The binder covers a mixed surface on its target, a DUF4258 domain-containing protein from Caldiarchaeum subterraneum: several strands, the helices beside them and the loops along their rim. The binder is a nanobody, numbered sequentially along its chain rather than by an antibody scheme. Every structure and binding outcome here comes from computation, with nothing measured.

Target sequence: MSIVFECRDFVGRRVILWLNNWRHILAKRPWVYEHRAKIIKAVEKPDMVLEGDLGELLAVKWFKGLLEGVYLVVVYRPLNGEGFIVTA

Starting nanobody: QVQLVESGGGSVQAGGSLRLSCAASGSPISTLVLAWFRQAPGKGREGVAVIHRFTLYSDAVKGRFTISQDNAKNTLYLQMNSLKPEDTAMYYCAAMYDDGDSIIFVSEETMKYWGQGTQVTVSS

Computed backbone of the complex, before any changes:
Amino acid sequence: MSIVFECRDFVGRRVILWLNNWRHILAKRPWVYEHRAKIIKAVEKPDMVLEGDLGELLAVKWFKGLLEGVYLVVVYRPLNGEGFIVTA
Amino acid sequence: QVQLVESGGGSVQAGGSLRLSCAASGSPISTLVLAWFRQAPGKGREGVAVIHRFTLYSDAVKGRFTISQDNAKNTLYLQMNSLKPEDTAMYYCAAMYDDGDSIIFVSEETMKYWGQGTQVTVSS
Repeated sequence: MSIVFECRDFVGRRVILWLNNWRHILAKRPWVYEHRAKIIKAVEKPDMVLEGDLGELLAVKWFKGLLEGVYLVVVYRPLNGEGFIVTA
Repeated sequence: QVQLVESGGGSVQAGGSLRLSCAASGSPISTLVLAWFRQAPGKGREGVAVIHRFTLYSDAVKGRFTISQDNAKNTLYLQMNSLKPEDTAMYYCAAMYDDGDSIIFVSEETMKYWGQGTQVTVSS
């Protein structure tokens, strides 16, 4: 299983994006391809983390750079005790 | 097709409060990512607040403004307290669909539906 990225979230939890999940995301939204670095930053250093009803986590980060007011949300969930994955 | 209509703008002295409303039709707001943007004269349009399964505020308004929604009335709100002259702007509600994606960008460019705007003027 190929990994697109692996990082630690704001409390050190292991977060993985698998290539299969990445392909599903890009099939719906091809432009997301150019924002992989922002996705990693949102998981590592979010402005806010929320817990959803099913135990998923929503990492929220505001990027003030050239695109003022851009808010990015990354949803990730536990994977059978092996850390967390960015869901498709 | 979603239509958004803002109301509740007006003139108020610094320190005052206003509540903006955004009546939506064409889709339940419970299925949308909703936001308020504002545009001061001579400036670009900037994000103020976002509501979905979370609320997020710009640093300029955090602690003073509260975004909320009433799904039964299909209406988005912005409660603005402790208003300052720099809050003077045209305020817009905006919406985009929640497609269930795990990666969501919320920006002026990702919003699909916009209201006409309502003017807020804060005098010192």

At the start, the nanobody's CDR3 loop lies along a target strand, with S102, I104 and V106 making backbone hydrogen bonds to target V75, V73 and Y71. Between them, binder I103 and F105 reach toward the helices, while CDR2 rests on the strands. Each candidate carries one or two mutations in the nanobody and is compared with the working design, the best one so far.

Is V to I at position 106 predicted to be harmful or helpful to the complex?

Result: Helpful, and this becomes the working design. Both residues make the same backbone hydrogen bond to target Y71, and both have branched side chains that suit a strand. Nearby, binder S102 shifts its hydrogen bond from the backbone of target T87 to that of V86, and some packing is lost. The contacts do not explain the gain.

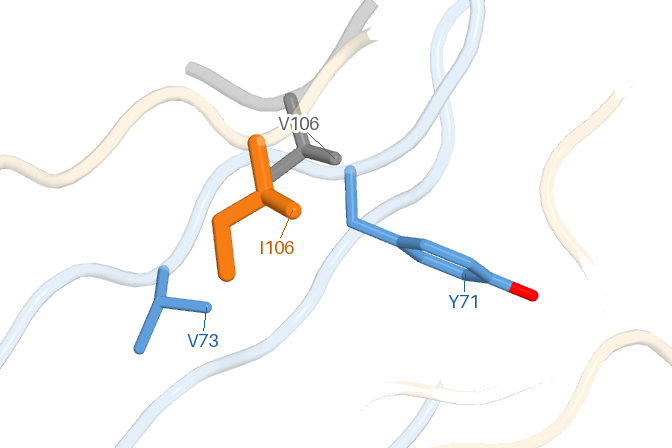
V to I at position 106 beside target Y71 and V73, with the old side chain gray, the new one orange and target residues blue. Dashes in these pictures mark polar contacts in a single prediction; the text counts only contacts that most of the models share.

Does S to A at position 102 reduce predicted binding?

Result: No, predicted binding holds, and the working design stays as it is. Alanine loses serine's hydrogen bond to target V86 but keeps the backbone pairing with V75 and packs against I85 and V86. The hydroxyl appears dispensable.

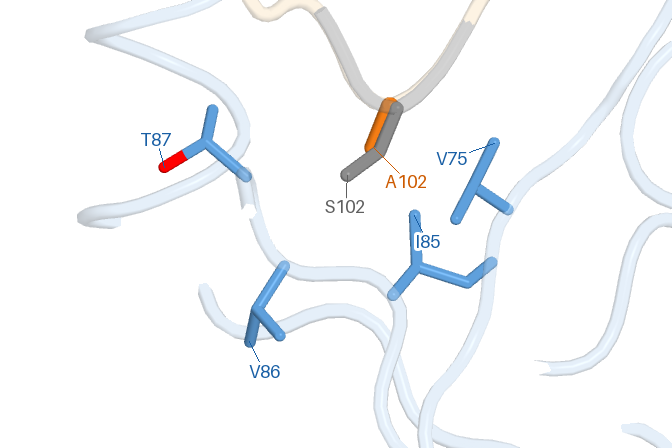
S to A at position 102, with target V75, I85, V86 and T87.

What do S to R at position 58 and S to G at position 107 do to predicted affinity?

Result: They raise it, and both are carried forward. In CDR2, position 58 only grazes target Y71 before and after. In CDR3, serine's packing against target V70 gives way to a faint contact between glycine and G69. Glycine may ease the loop's turn, but no new contact accounts for the gain, and neither mutation can be credited alone.

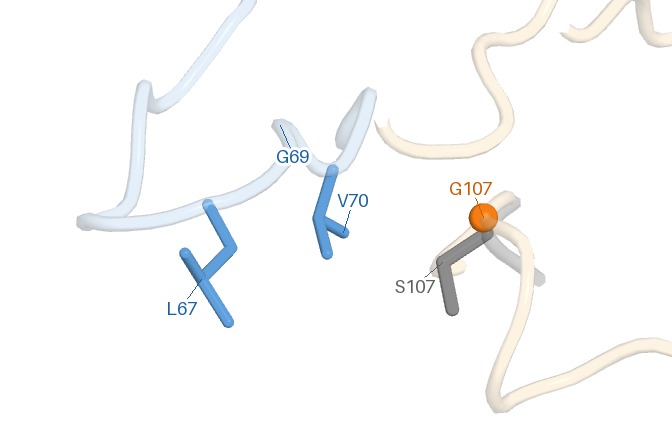
S to G at position 107, with target L67, G69 and V70.

Is I to L at position 104 expected to harm or help the complex?

Result: Harm it. The backbone bond to target V73 survives, and the contacts of binder S102 shift toward target T87. Isoleucine branches closer to the backbone than leucine and generally favors a strand, which may matter in the middle of this pairing.

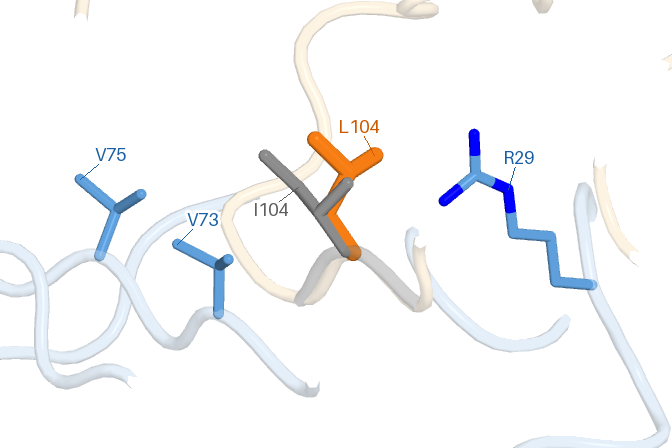
I to L at position 104, with target R29, V73 and V75.

Do Y to F at position 57 and F to Y at position 105 reduce modelled binding?

Result: Yes, sharply, and the model cannot place the nanobody reliably. Binder Y57 has little contact with the target, whereas F105 nestles among target W31, V32, H35, V70 and L72. An added hydroxyl may fit poorly in that largely nonpolar pocket, though the pair leaves the cause open.

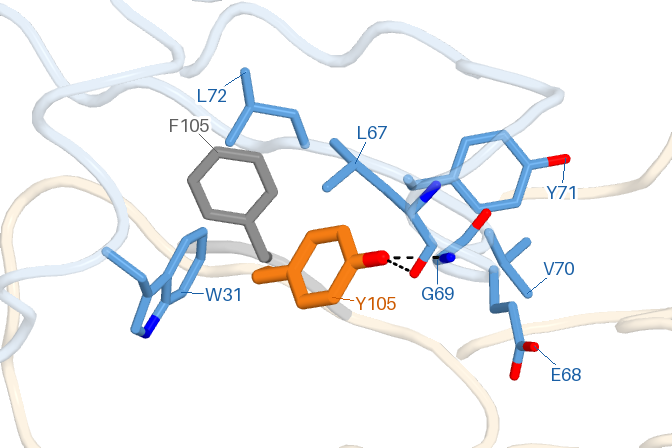
F to Y at position 105, with target residues including W31, V70, Y71 and L72.

What does I to S at position 103 do to computed affinity?

Result: It reduces it greatly, leaving no dependable pose. Isoleucine packs against target I25 and I39 in the helices, and makes a backbone hydrogen bond to R29. Small, polar serine probably leaves this hydrophobic space unfilled.

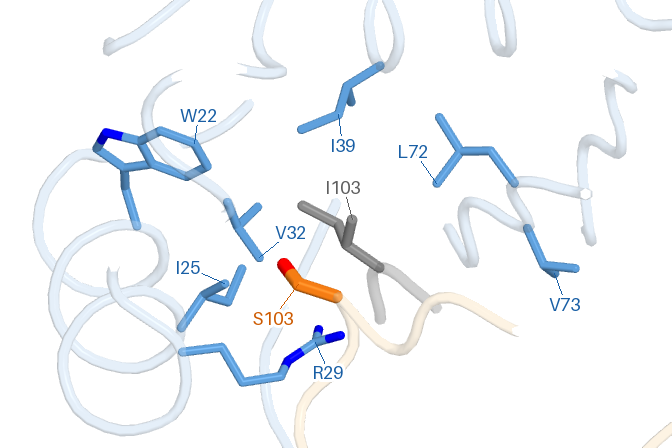
I to S at position 103, laid onto the earlier design's pose, with target residues including I25, R29, V32 and I39.

Are D to T at position 101 and S to L at position 102 predicted to be harmful or helpful?

Result: Very harmful. Threonine touches target I25 and K28 but cannot replace aspartate's salt bridge to R29. Leucine keeps the backbone bond to target V75 and packs against T87 and A88, losing the hydrogen bond to V86. Lost charge, added bulk or both could outweigh the new packing.

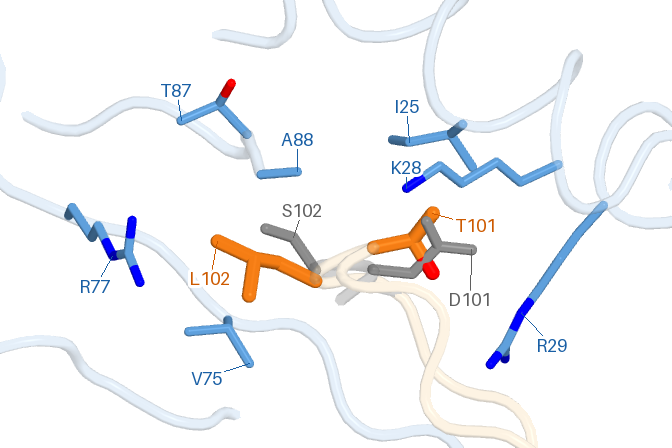
D to T at position 101 and S to L at position 102, with target residues including K28, R29, V75 and T87.

Do F to N at position 54 and G to A at position 107 reduce expected binding?

Result: Yes, by a wide margin, and the nanobody's placement becomes uncertain. In CDR2, F54 covers target L50, L58 and V73, a greasy patch ill suited to polar asparagine. Alanine may also restrict the loop near target G69, so the blame cannot be divided.

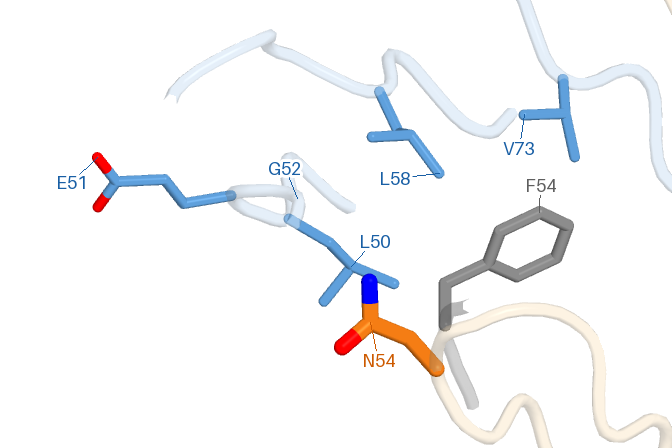
F to N at position 54, with target residues including L50, L58 and V73.

What does F to L at position 105 do to predicted affinity?

Result: It reduces it steeply, and no trustworthy pose emerges. Leucine is still hydrophobic, but smaller and without a flat ring. The pocket around target W31, V32, H35 and L72 seems to need phenylalanine's shape as well as its nonpolar character.

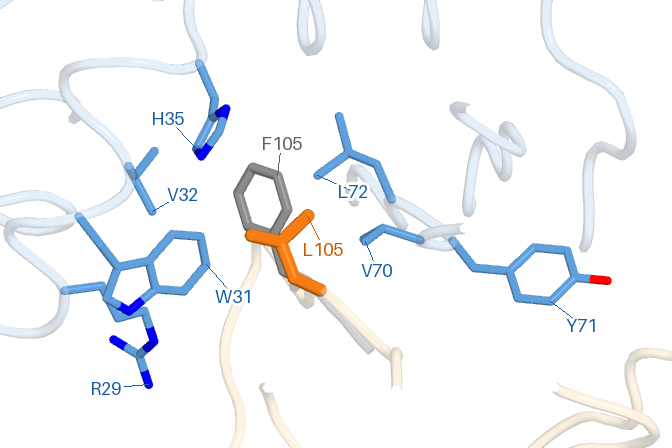
F to L at position 105, with target residues including W31, V32, H35 and L72.

Are S to A at position 102 and E to R at position 108 harmful or helpful to the modelled complex?

Result: Helpful, and both join the working design. In CDR3, binder E108 sits near the like charge of target E68, and arginine turns that into a salt bridge. Binder F105 trades target V70 for L66, and binder E109 gains packing on L67. Alanine keeps the backbone bond to target V75. Since it was neutral alone earlier, the charge reversal is the likelier source of the gain.

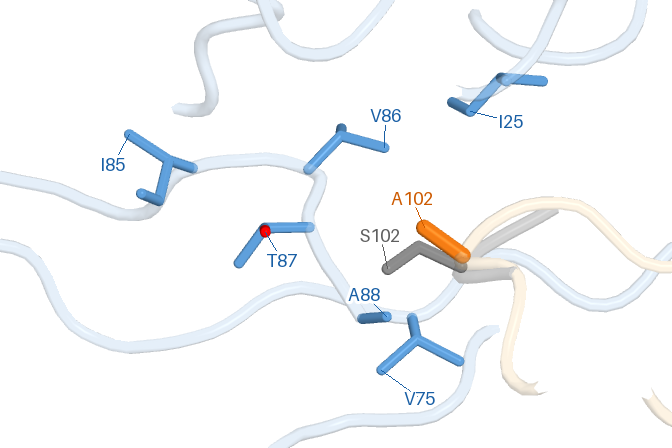
S to A at position 102, with target residues including V75, V86 and T87.

Does D to N at position 99 reduce computed binding?

Result: Yes, it reduces it. Aspartate forms a salt bridge with target R29 and a backbone hydrogen bond to K28, while asparagine merely brushes K28. The two are nearly the same shape, which suggests that the negative charge matters.

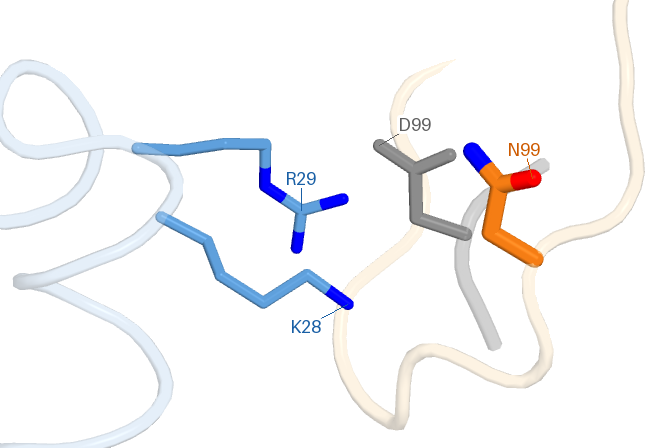
D to N at position 99, with target K28 and R29.

What do I to L at position 104 and R to E at position 108 do to expected affinity?

Result: They reduce it. Leucine again keeps the backbone bond to target V73, while glutamate loses the salt bridge to E68 and finds no lasting partner. Leucine was already unfavorable alone, so this candidate does not isolate the cost of the charge.

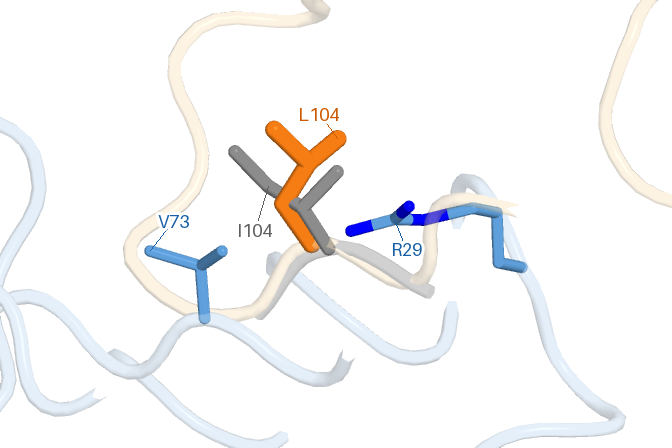
I to L at position 104, with target R29 and V73.

Are P to T at position 28 and F to I at position 54 predicted to harm or help the complex?

Result: Harm it. Binder position 28, in CDR1, stays clear of the target. At position 54, phenylalanine spans target L50 and L58, but isoleucine reaches only L50. Reduced coverage is a plausible cause, although losing proline could also alter CDR1.

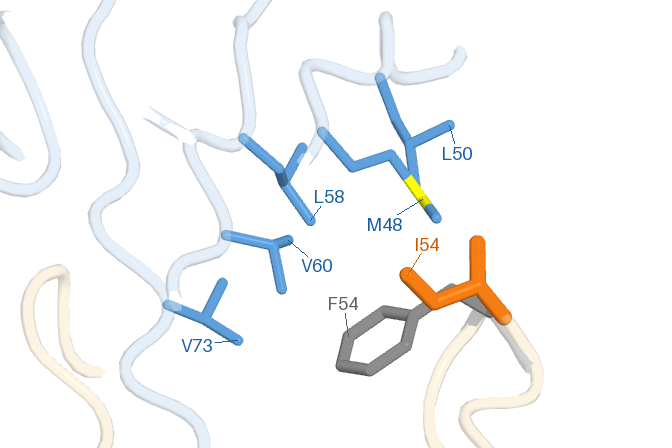
F to I at position 54, with target residues including L50, L58 and V73.

Do A to S at position 102 and R to A at position 108 reduce predicted binding?

Result: Yes, they reduce it. Serine adds hydrogen bonds to the backbone of target V86 and T87, but alanine at 108 loses the salt bridge to E68. Serine and alanine were about equal at 102 earlier, so the missing arginine is the likelier cause.

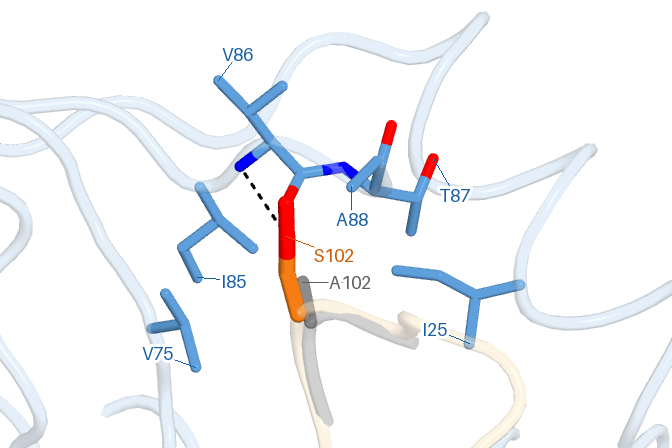
A to S at position 102, with target residues including V75, I85, V86 and T87.

What do G to L at position 100 and I to L at position 106 do to modelled affinity?

Result: They reduce it greatly. Position 100 still only skims target A88, and L106 adds packing to its backbone bond with target Y71. Elsewhere, binder R53 loses its salt bridge to target E56, and binder D99 its hydrogen bond to K28. Either leucine might disturb the shape of CDR3.

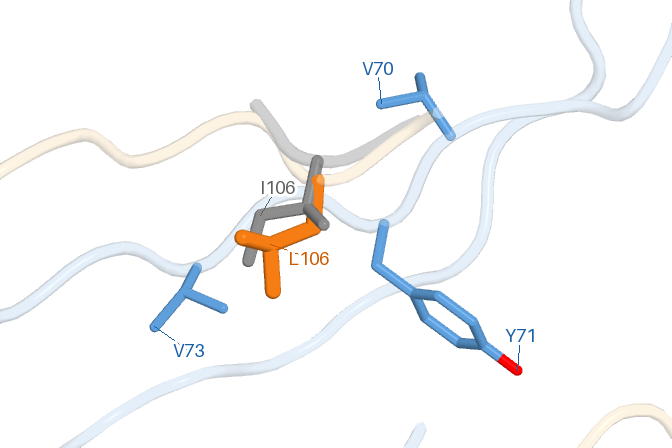
I to L at position 106, with target V70, Y71 and V73.

Are A to V at position 102 and I to Q at position 106 expected to be harmful or helpful?

Result: Very harmful, with no reliable placement of the nanobody. These positions hold the two ends of the strand pairing, at target V75 and Y71. Valine may crowd target V86 and T87, and glutamine may support the strand less well, but their effects cannot be separated.

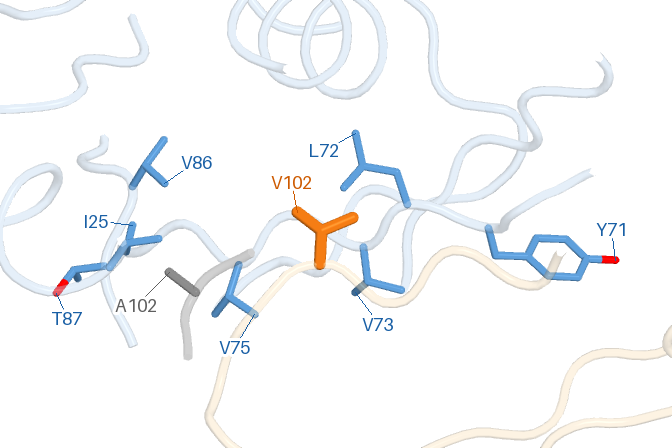
A to V at position 102, laid onto the earlier design's pose, with target residues including V75, V86 and T87.

Does T to D at position 31 reduce computed binding?

Result: Yes, it reduces it. Neither residue at this CDR1 position keeps in touch with the target, and binder F105 even gains packing on target V70. The contacts offer no explanation.

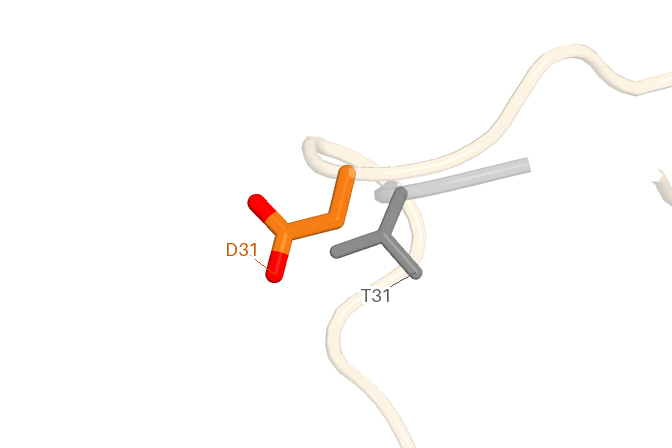
T to D at position 31, with no target residue close enough to be drawn.

What do D to R at position 101 and R to K at position 108 do to predicted affinity?

Result: They reduce it sharply. Aspartate's salt bridges to target K28 and R29 become a meeting of like charges, despite a new hydrogen bond to the backbone of target H24. Lysine at 108 stays positive, but its shorter side chain only grazes target E68. Both losses may contribute.

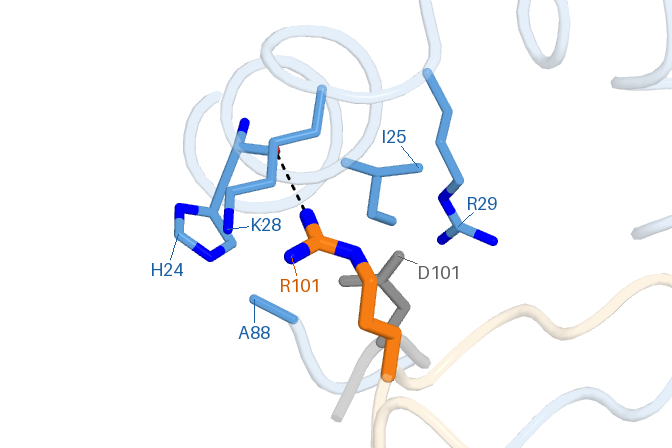
D to R at position 101, with target residues including H24, K28 and R29.

Are G to N at position 100 and G to K at position 107 harmful or helpful to the predicted complex?

Result: Very harmful. Asparagine makes only faint contact with target T87 and A88, and lysine packs on V70. Meanwhile binder D101, F105 and E109 lose packing on target R29, L66 and L67, respectively. One or both glycines may allow backbone bends that other residues resist.

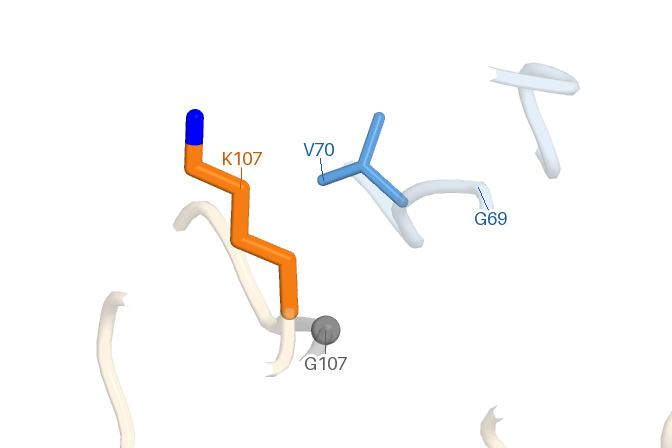
G to K at position 107, with target G69 and V70.

The best design overall carries S to R at position 58, S to A at 102, V to I at 106, S to G at 107 and E to R at 108. Its predicted binding is far better than that of the starting nanobody, and its modelled interface is moderately confident.

Final nanobody: QVQLVESGGGSVQAGGSLRLSCAASGSPISTLVLAWFRQAPGKGREGVAVIHRFTLYRDAVKGRFTISQDNAKNTLYLQMNSLKPEDTAMYYCAAMYDDGDAIIFIGRETMKYWGQGTQVTVSS

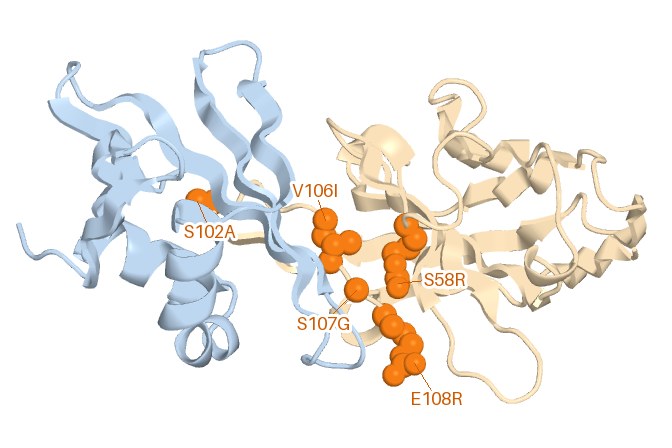
The whole final complex, with the target pale blue, the binder pale orange and the side chains that differ from the start as orange spheres.

For this target, the predictions favor a CDR3 that pairs its backbone with target V75, V73 and Y71, using small alanine or serine at binder position 102 and isoleucine at 104 and 106. Binder I103 and F105 supply hydrophobic packing against the helices. On the strands, the favored CDR2 has F54 covering target L50 and L58, supported by binder L56, a salt bridge from binder R53 to target E56, and binder R58 resting on target W62.

The predictions also favor opposite charges around the rim: aspartates at binder 99 and 101 facing target K28 and R29, and arginine at binder 108 facing target E68. They argue against shrinking the side chains at 103 or 105, leucine at 104, removing the charge at 99, and aspartate at 31. Bulk at 102, a smaller residue at 54, loss of the aspartate at 101 and replacement of the glycines at 100 and 107 also look worth avoiding, though that evidence comes only from paired mutations.